A protein surface that mixes acidic side chains, aromatic rings and loops poses an awkward chemical problem: a binder has to cover the greasy parts while compensating polar groups for the water they lose. This site, on a DUF7683 domain-containing protein from Pseudomonas, is such a surface. All structures and binding effects described here are computed, not measured.

The target: MSFLIMGFEKGKDELVYEHEINLSVQDLMPVMKWSEITDCIGADFPISSAQAEEISDLALVSFPAGLNLYLSSCE

The starting minibinder, 73 residues long: SIKFLTTKPTEDGKYRFDFGSNGLVVETPDKDEAVRIIRDNLSDLVSPEKLNKIIAKAISAIEDGNEVRFRIQ

Structure prediction before any mutation:
């Protein structure tokens, strides 16, 4: 299972940024507050600026400013 | 054209969701009506199996107070 950060322009539903992050579900569960591993599949999750900062620090990836960010899972 | 379904939890226990970029926001206190509206809007866009999974997860997310997004097309 791999994860990616998707960035959408505010005021639109237009995807303008997409970046895979090298984190496991175990790394992400405390950040996303998922109760079960299966909570992460089947939907995309909006991430707050605080969550984005935590993920950025863990993954060593900088995200563009000014986007609506979502965390997505891939199998 | 509907690209996303996004759940929009409320503090008053209503089912609220947004159908992509066309600005259609739907709100109802009735779970059965919420399911029907999702099905009516998405039935031509996704397989019945995928639609059932989307509905189940969307309703659960709203009842848990969570916003989630589903990619439709």
């Amino acid at each position: 299972m791999s994860f990616l950060i998707m960035g959408f322009e505010k005021g639109k539903d237009e995807l303008v940024y997409e970046h895979e992050i090298n984190l496991s579900v175990q790394d992400l569960m405390p950040v996303m507050k998922w109760s079960e591993i299966t909570d992460c599949i089947g939907a995309d999750f909006p991430i707050s600026s605080a969550q984005a900062e935590e993920i950025s620090d863990l993954a060593l990836v900088s995200f563009p400013a000014g986007l609506n960010l979502y965390l997505s899972s891939c199998e | 054209s509907i690209k996303f379904l996004t759940t929009k939890p409320t503090e008053d226990g209503k089912y609220r969701f947004d159908f992509g970029s066309n600005g259609l926001v739907v709100e109802t206190p009735d779970k059965d009506e919420a399911v029907r509206i999702i099905r009516d809007n998405l039935s031509d866009l996704v397989s019945p199996e995928k639609l059932n999974k989307i509905i189940a997860k969307a309703i659960s997310a709203i009842e848990d107070g969570n916003e989630v997004r589903f990619r439709i097309q």

Each round edits the template, meaning the best binder design so far, and is judged against it.

## Round 1: position 69

Editing Arg69 to Tyr, in the binder's fourth strand, is expected to reduce affinity. A flexible cation gives way to an aromatic ring, but neither design docks reliably, so contacts cannot explain the result.

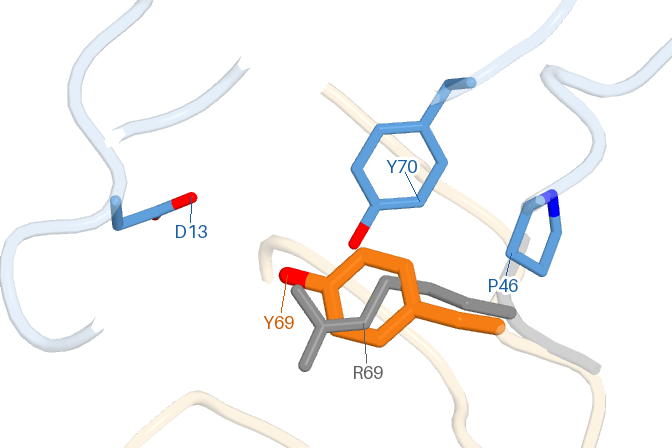
Arg69 to Tyr, with the old binder laid onto the new pose: old side chain gray, new one orange, and target Asp13, Pro46 and Tyr70 blue. Only one of the repeated predictions is pictured each time, with dashes for its possible hydrogen bonds; some don't hold up in repeat predictions, and the text doesn't count them.

## Round 2: proline in a strand

With Arg69 to Pro, the design is expected to be a weaker binder. Proline lacks a backbone NH and generally suits strands poorly, though there is no trustworthy pose to confirm this as the cause.

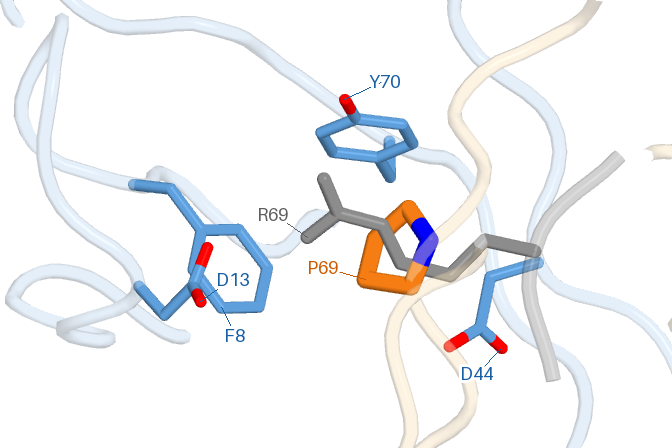
Arg69 to Pro beside target Phe8, Asp13, Asp44 and Tyr70.

## Round 3: positions 1 and 50

Ser1 to Gly at the N-terminus and Lys50 to Ile in the second helix are together expected to reduce affinity. Both remove polar side chains, but the binding mode remains uncertain. The starting design stays the template.

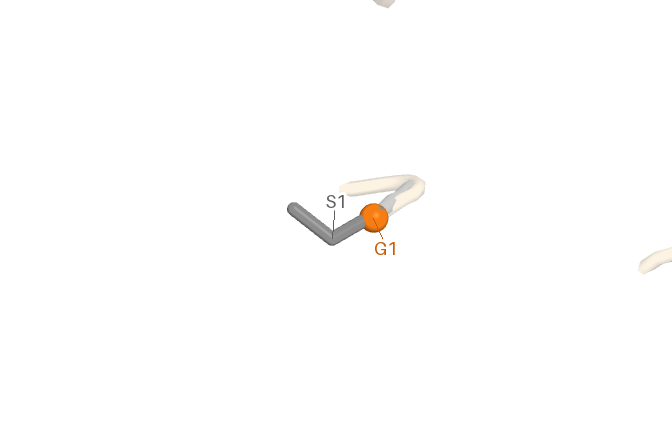
Ser1 to Gly, with the old binder laid onto the new pose and no target residue nearby.

## Round 4: positions 61 and 64

Ala61 to Ser and Asp64 to Lys, both in the second helix, are expected to enhance affinity greatly. The binder now adopts a well-defined pose, with Lys64 forming salt bridges to target Glu36 and Asp39 and resting against the latter. Ser61 makes no lasting target contact.

Charge reversal is the likelier explanation, since aspartate should be repelled by those acids, but the edits are not tested separately. Both enter the template.

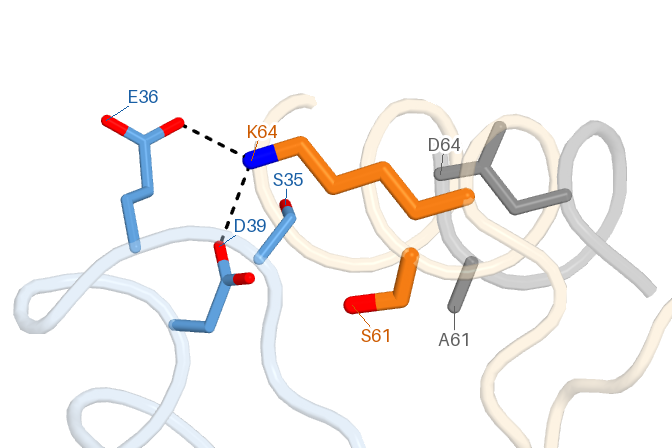
Asp64 to Lys and Ala61 to Ser, with target Ser35, Glu36 and Asp39.

## Round 5: a pair of arginines

Combining Lys57 to Arg with Lys64 to Arg is expected to give a much weaker binder. In the template, Lys57, also in the second helix, hydrogen-bonds to the backbone of target Asp39 and Ile41 and lies against Gly42 and Ala43, while Lys64 pairs with the target's acids.

The variant keeps both charges yet has no reliable pose. Shape probably matters too, at one position or both.

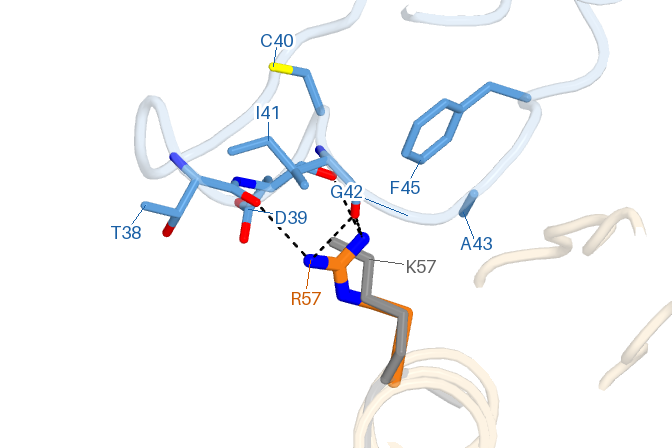
Lys57 to Arg near target Thr38 through Ala43, and Phe45.

## Round 6: an acid at 69

Arg69 to Glu is expected to reduce affinity sharply. The template's Arg69 leans on target Phe8 and Tyr70, and its backbone hydrogen-bonds to that of target Asp44. With glutamate, the docking becomes uncertain. Arginine's long, flat-ended cation plausibly suits these rings, and their acidic surroundings, better than a short anion does.

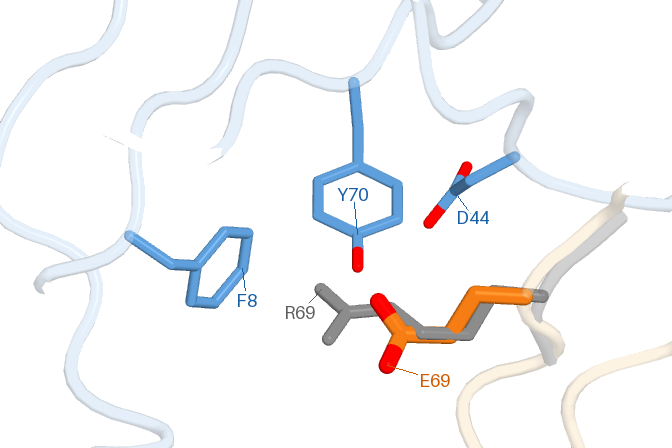
Arg69 to Glu, overlaid on the template's pose, with target Phe8, Asp44 and Tyr70.

## Round 7: positions 57 and 64

A design with Lys57 to Asn and Lys64 to Asp is expected to be a far weaker binder. It has no dependable pose. Asparagine may be too short to reach the target backbone that Lys57 holds, and Asp64 would face target Glu36 and Asp39 with a like charge. Either could be responsible.

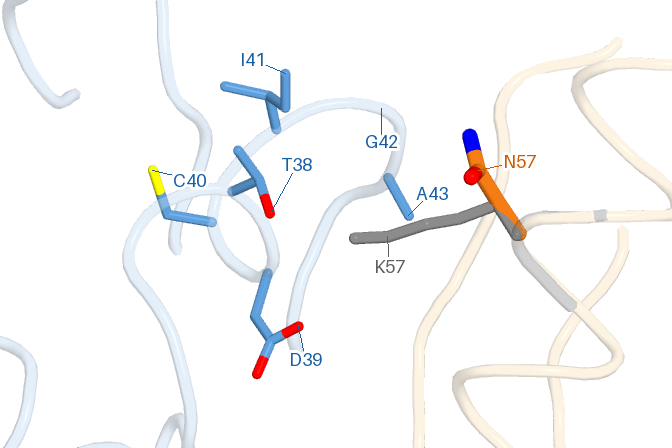
Lys57 to Asn, overlaid on the template's pose, with target Thr38 through Ala43.

## Round 8: histidine at 57

On its own, Lys57 to His is expected to reduce affinity greatly. The defined pose disappears, showing that this position matters in itself. Short and mostly neutral, histidine is probably a poor substitute for an ammonium group reaching toward the backbone carbonyls of target Asp39 and Ile41.

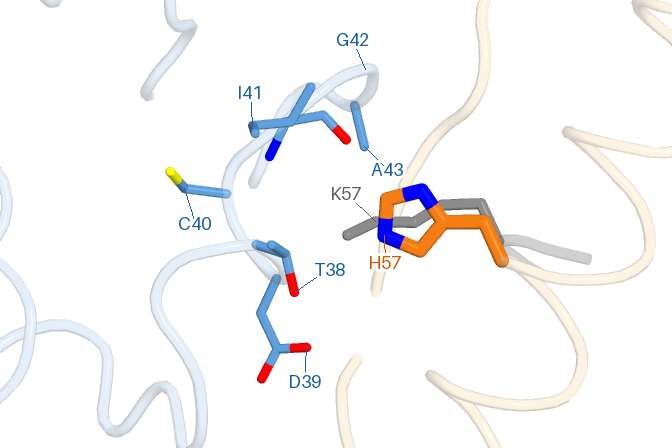
Lys57 to His beside target Thr38 through Ala43.

## Round 9: positions 68 and 69

Val68 to Lys together with Arg69 to Val is expected to make a much weaker binder. The template's Val68 nestles against target Ala43 and Phe45, while the variant cannot be placed with confidence. Putting charge on that nonpolar patch could be costly, as could shortening the side chain that meets target Phe8 and Tyr70.

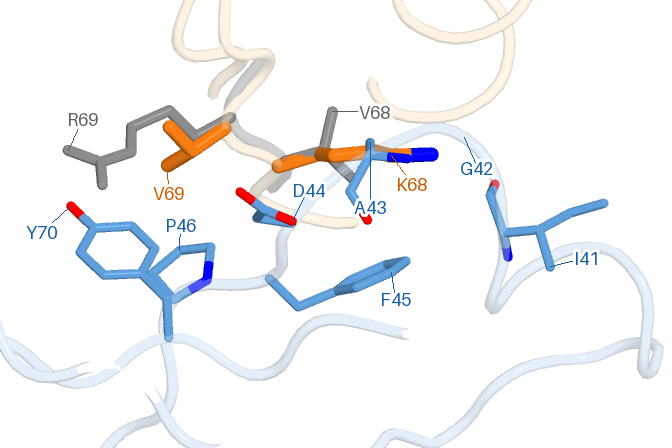
Val68 to Lys and Arg69 to Val, overlaid on the template's pose, with target Ile41 through Pro46, and Tyr70.

## Round 10: position 66

Asn66 to Phe, in the loop before the fourth strand, is expected to enhance affinity. Asparagine only grazes target Met32, Lys33 and Trp34, whereas phenylalanine settles against Lys33, Trp34, Asp39 and Phe45, presumably burying more nonpolar surface. The binder's Lys57 also gains a hydrogen bond to the backbone of target Thr38. Phe66 joins the template.

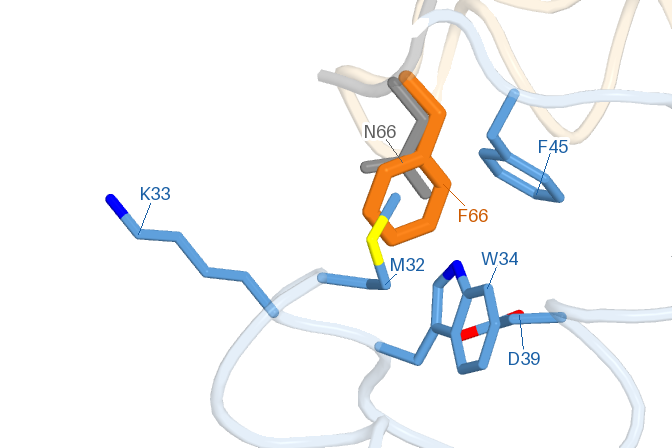
Asn66 to Phe among target Met32, Lys33, Trp34, Asp39 and Phe45.

## Round 11: position 22

The loop edit Asn22 to Ser is expected to leave affinity about the same. Neither residue engages the target consistently. A hydrogen bond appears between binder Arg71 and target Ser72 without evident benefit, and the edit is not kept.

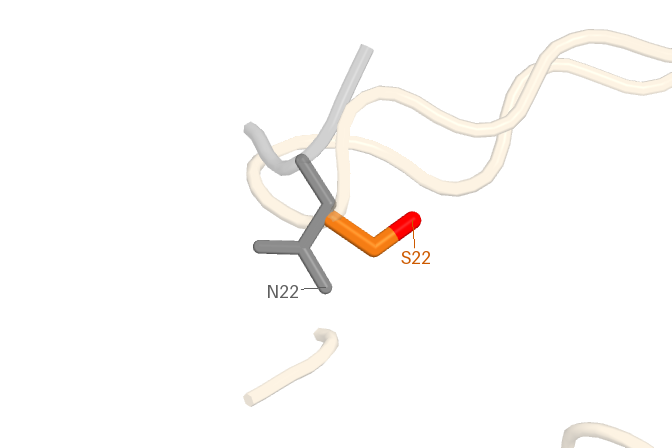
Asn22 to Ser, with no target residue close enough to draw.

## Round 12: position 17

With Phe17 to Leu in the second strand, the design is expected to be a stronger binder. Neither side chain has a steady hold on the target, so contacts do not explain the gain; an effect on the binder's own packing is possible. Leu17 is carried forward.

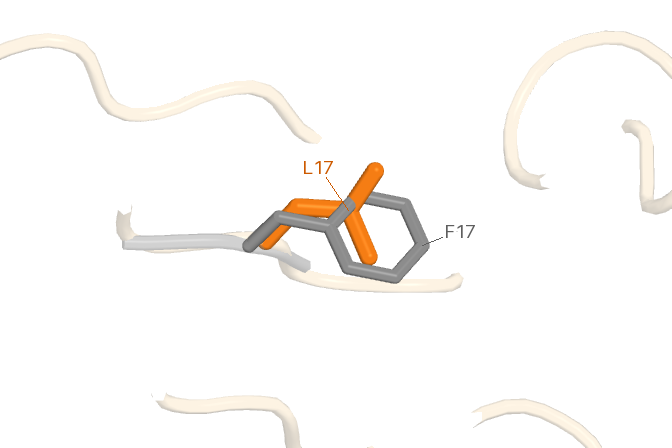
Phe17 to Leu, with no target residue nearby.

## Round 13: positions 20 and 57

Gly20 to Ser plus Lys57 to Arg is expected to reduce affinity substantially. Loop position 20 has no stable target contact before or after. Arg57 keeps the hydrogen bonds to the backbone of target Thr38 and Ile41, but loses the one to Asp39 and rests on Ile41 instead of Ala43.

This suggests that lysine's compact tip fits the target loop better, although losing the glycine may also strain the binder.

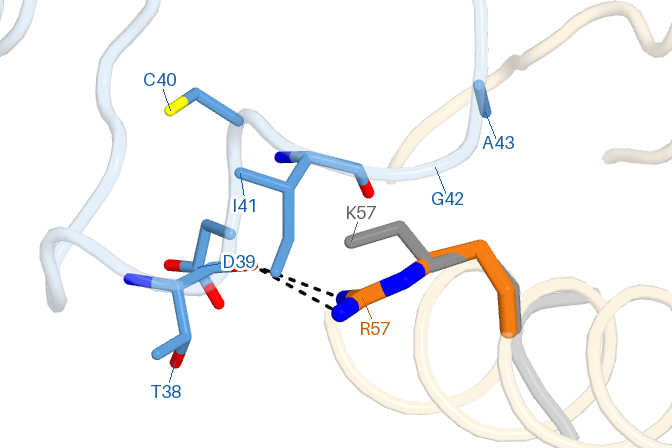
Lys57 to Arg beside target Thr38 through Ala43.

## Round 14: position 67

Glu67 to Phe is expected to yield a far weaker binder. This loop glutamate lies against target Pro46, and although aromatic rings often pair well with proline, the variant has no convincing pose. The original contact does not explain so large an effect.

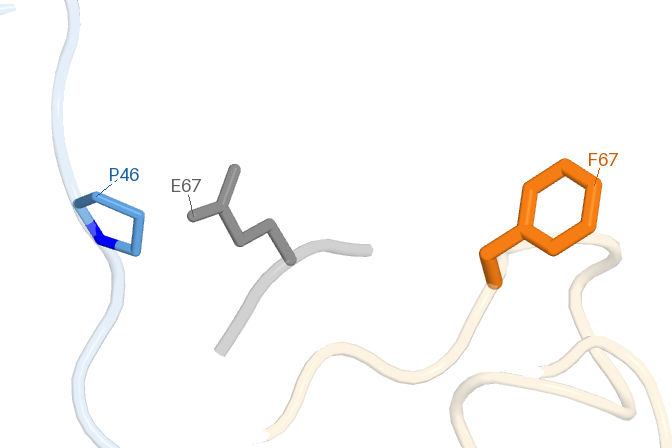
Glu67 to Phe, overlaid on the template's pose, with target Pro46.

## Round 15: tryptophan at 57

Lys57 to Trp is expected to reduce affinity steeply. Where lysine bonds to the backbone of target Thr38, Asp39 and Ile41, tryptophan leaves the complex unresolved. A bulky, neutral indole with a lone NH seems unable to reproduce that arrangement.

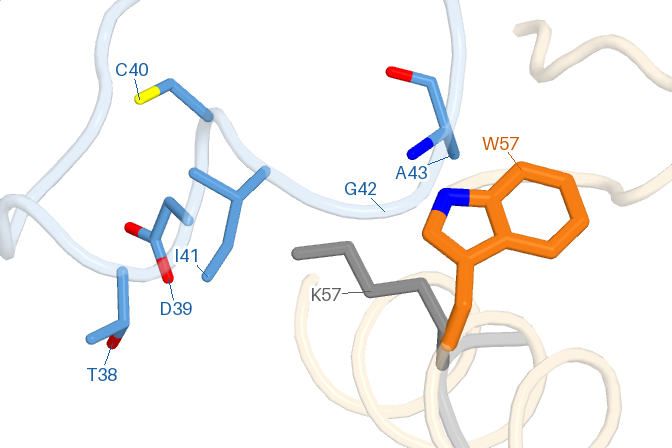
Lys57 to Trp, overlaid on the template's pose, with target Thr38 through Ala43.

## Round 16: leucine at 67

After Glu67 to Leu, the design is expected to be a much weaker binder. Glutamate's contact with target Pro46 again gives way to uncertain docking. Since aromatic and aliphatic replacements fare alike, glutamate's polarity or charge may be what matters.

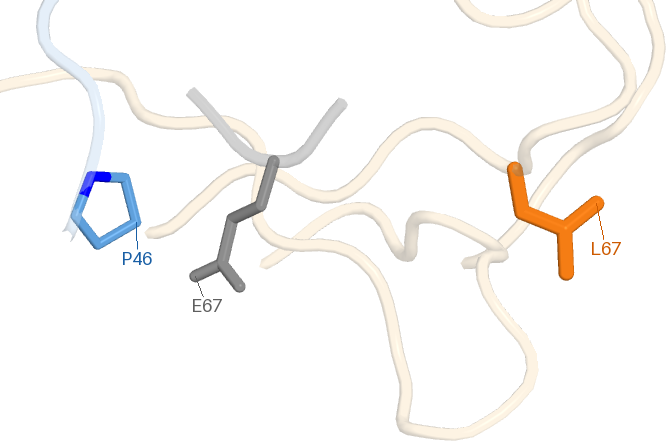
Glu67 to Leu, overlaid on the template's pose, with target Pro46.

## Round 17: position 4

Editing Phe4 to Gly, in the first strand, is expected to reduce affinity greatly. The ring sits against target Phe8 and Asp13, and glycine maintains no contact in its place. Lost packing is the likely cost, and glycine may also loosen the strand.

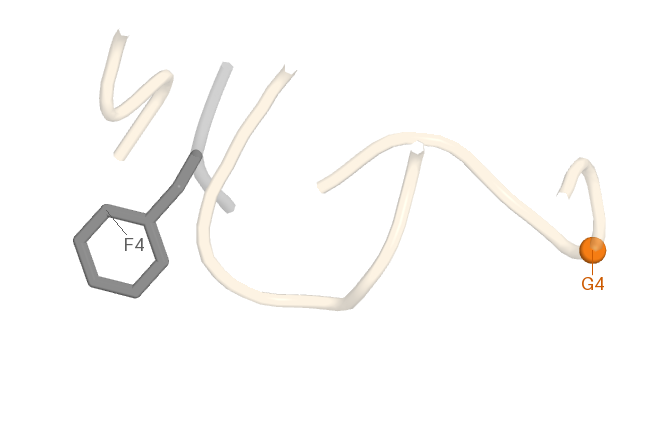
Phe4 to Gly, with the old binder laid onto the new pose and no target residue within drawing range.

## Round 18: asparagine at 66

Returning Phe66 to Asn is expected to give a weaker binder. Packing against target Lys33, Trp34, Asp39 and Phe45 is lost, and asparagine finds no regular partner on the target. This mirrors round 10 and supports the ring's role.

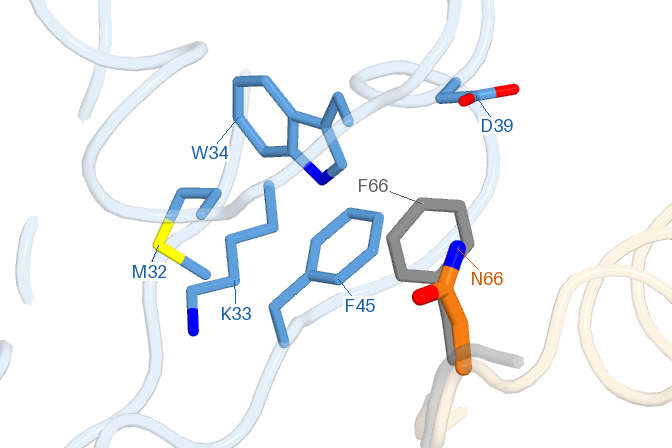
Phe66 to Asn with target Met32, Lys33, Trp34, Asp39 and Phe45.

## Round 19: isoleucine at 68

Val68 to Ile is expected to reduce affinity. Both residues touch target Ala43 and Phe45, so the contacts offer no clear reason. There may be little room for an extra carbon.

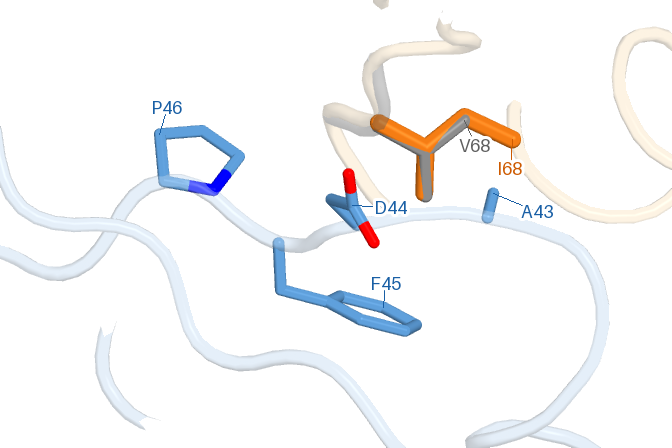
Val68 to Ile beside target Ala43, Asp44, Phe45 and Pro46.

## What the predictions favor

The best design is the template from round 12, carrying Phe17 to Leu, Ala61 to Ser, Asp64 to Lys and Asn66 to Phe. It is expected to be a far stronger binder than the start, and its interface is modelled with confidence.

Its sequence: SIKFLTTKPTEDGKYRLDFGSNGLVVETPDKDEAVRIIRDNLSDLVSPEKLNKIIAKAISSIEKGFEVRFRIQ

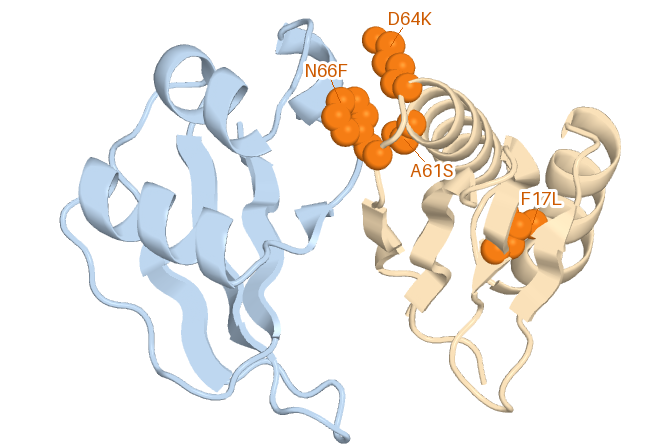
The whole final complex, with the target pale blue, the binder pale orange and side chains that differ from the start as orange spheres.

On the binder's second helix, the predictions favor lysine at 57, bonding to the backbone of target Thr38, Asp39 and Ile41, and lysine at 64, facing Glu36 and Asp39. Every variant that replaces either fares much worse, even with arginine, though position 64 is never edited alone.

Nonpolar contacts come from binder Phe66 against target Trp34 and Phe45, a compact Val68 on target Ala43 and Phe45, and Phe4 beside target Phe8. Binder Arg69 combines packing on target Phe8 and Tyr70 with hydrogen bonds to Tyr70 and the Asp44 backbone. Binder Phe70 touches target Ala43 and binder Arg71 forms a salt bridge with target Asp44, but neither is tested. Away from the contacts, leucine is preferred to phenylalanine at 17.

The predictions argue against acids at binder positions 64 and 69, larger side chains at 68, hydrophobic replacements for Glu67, and removing the rings at 4 and 66.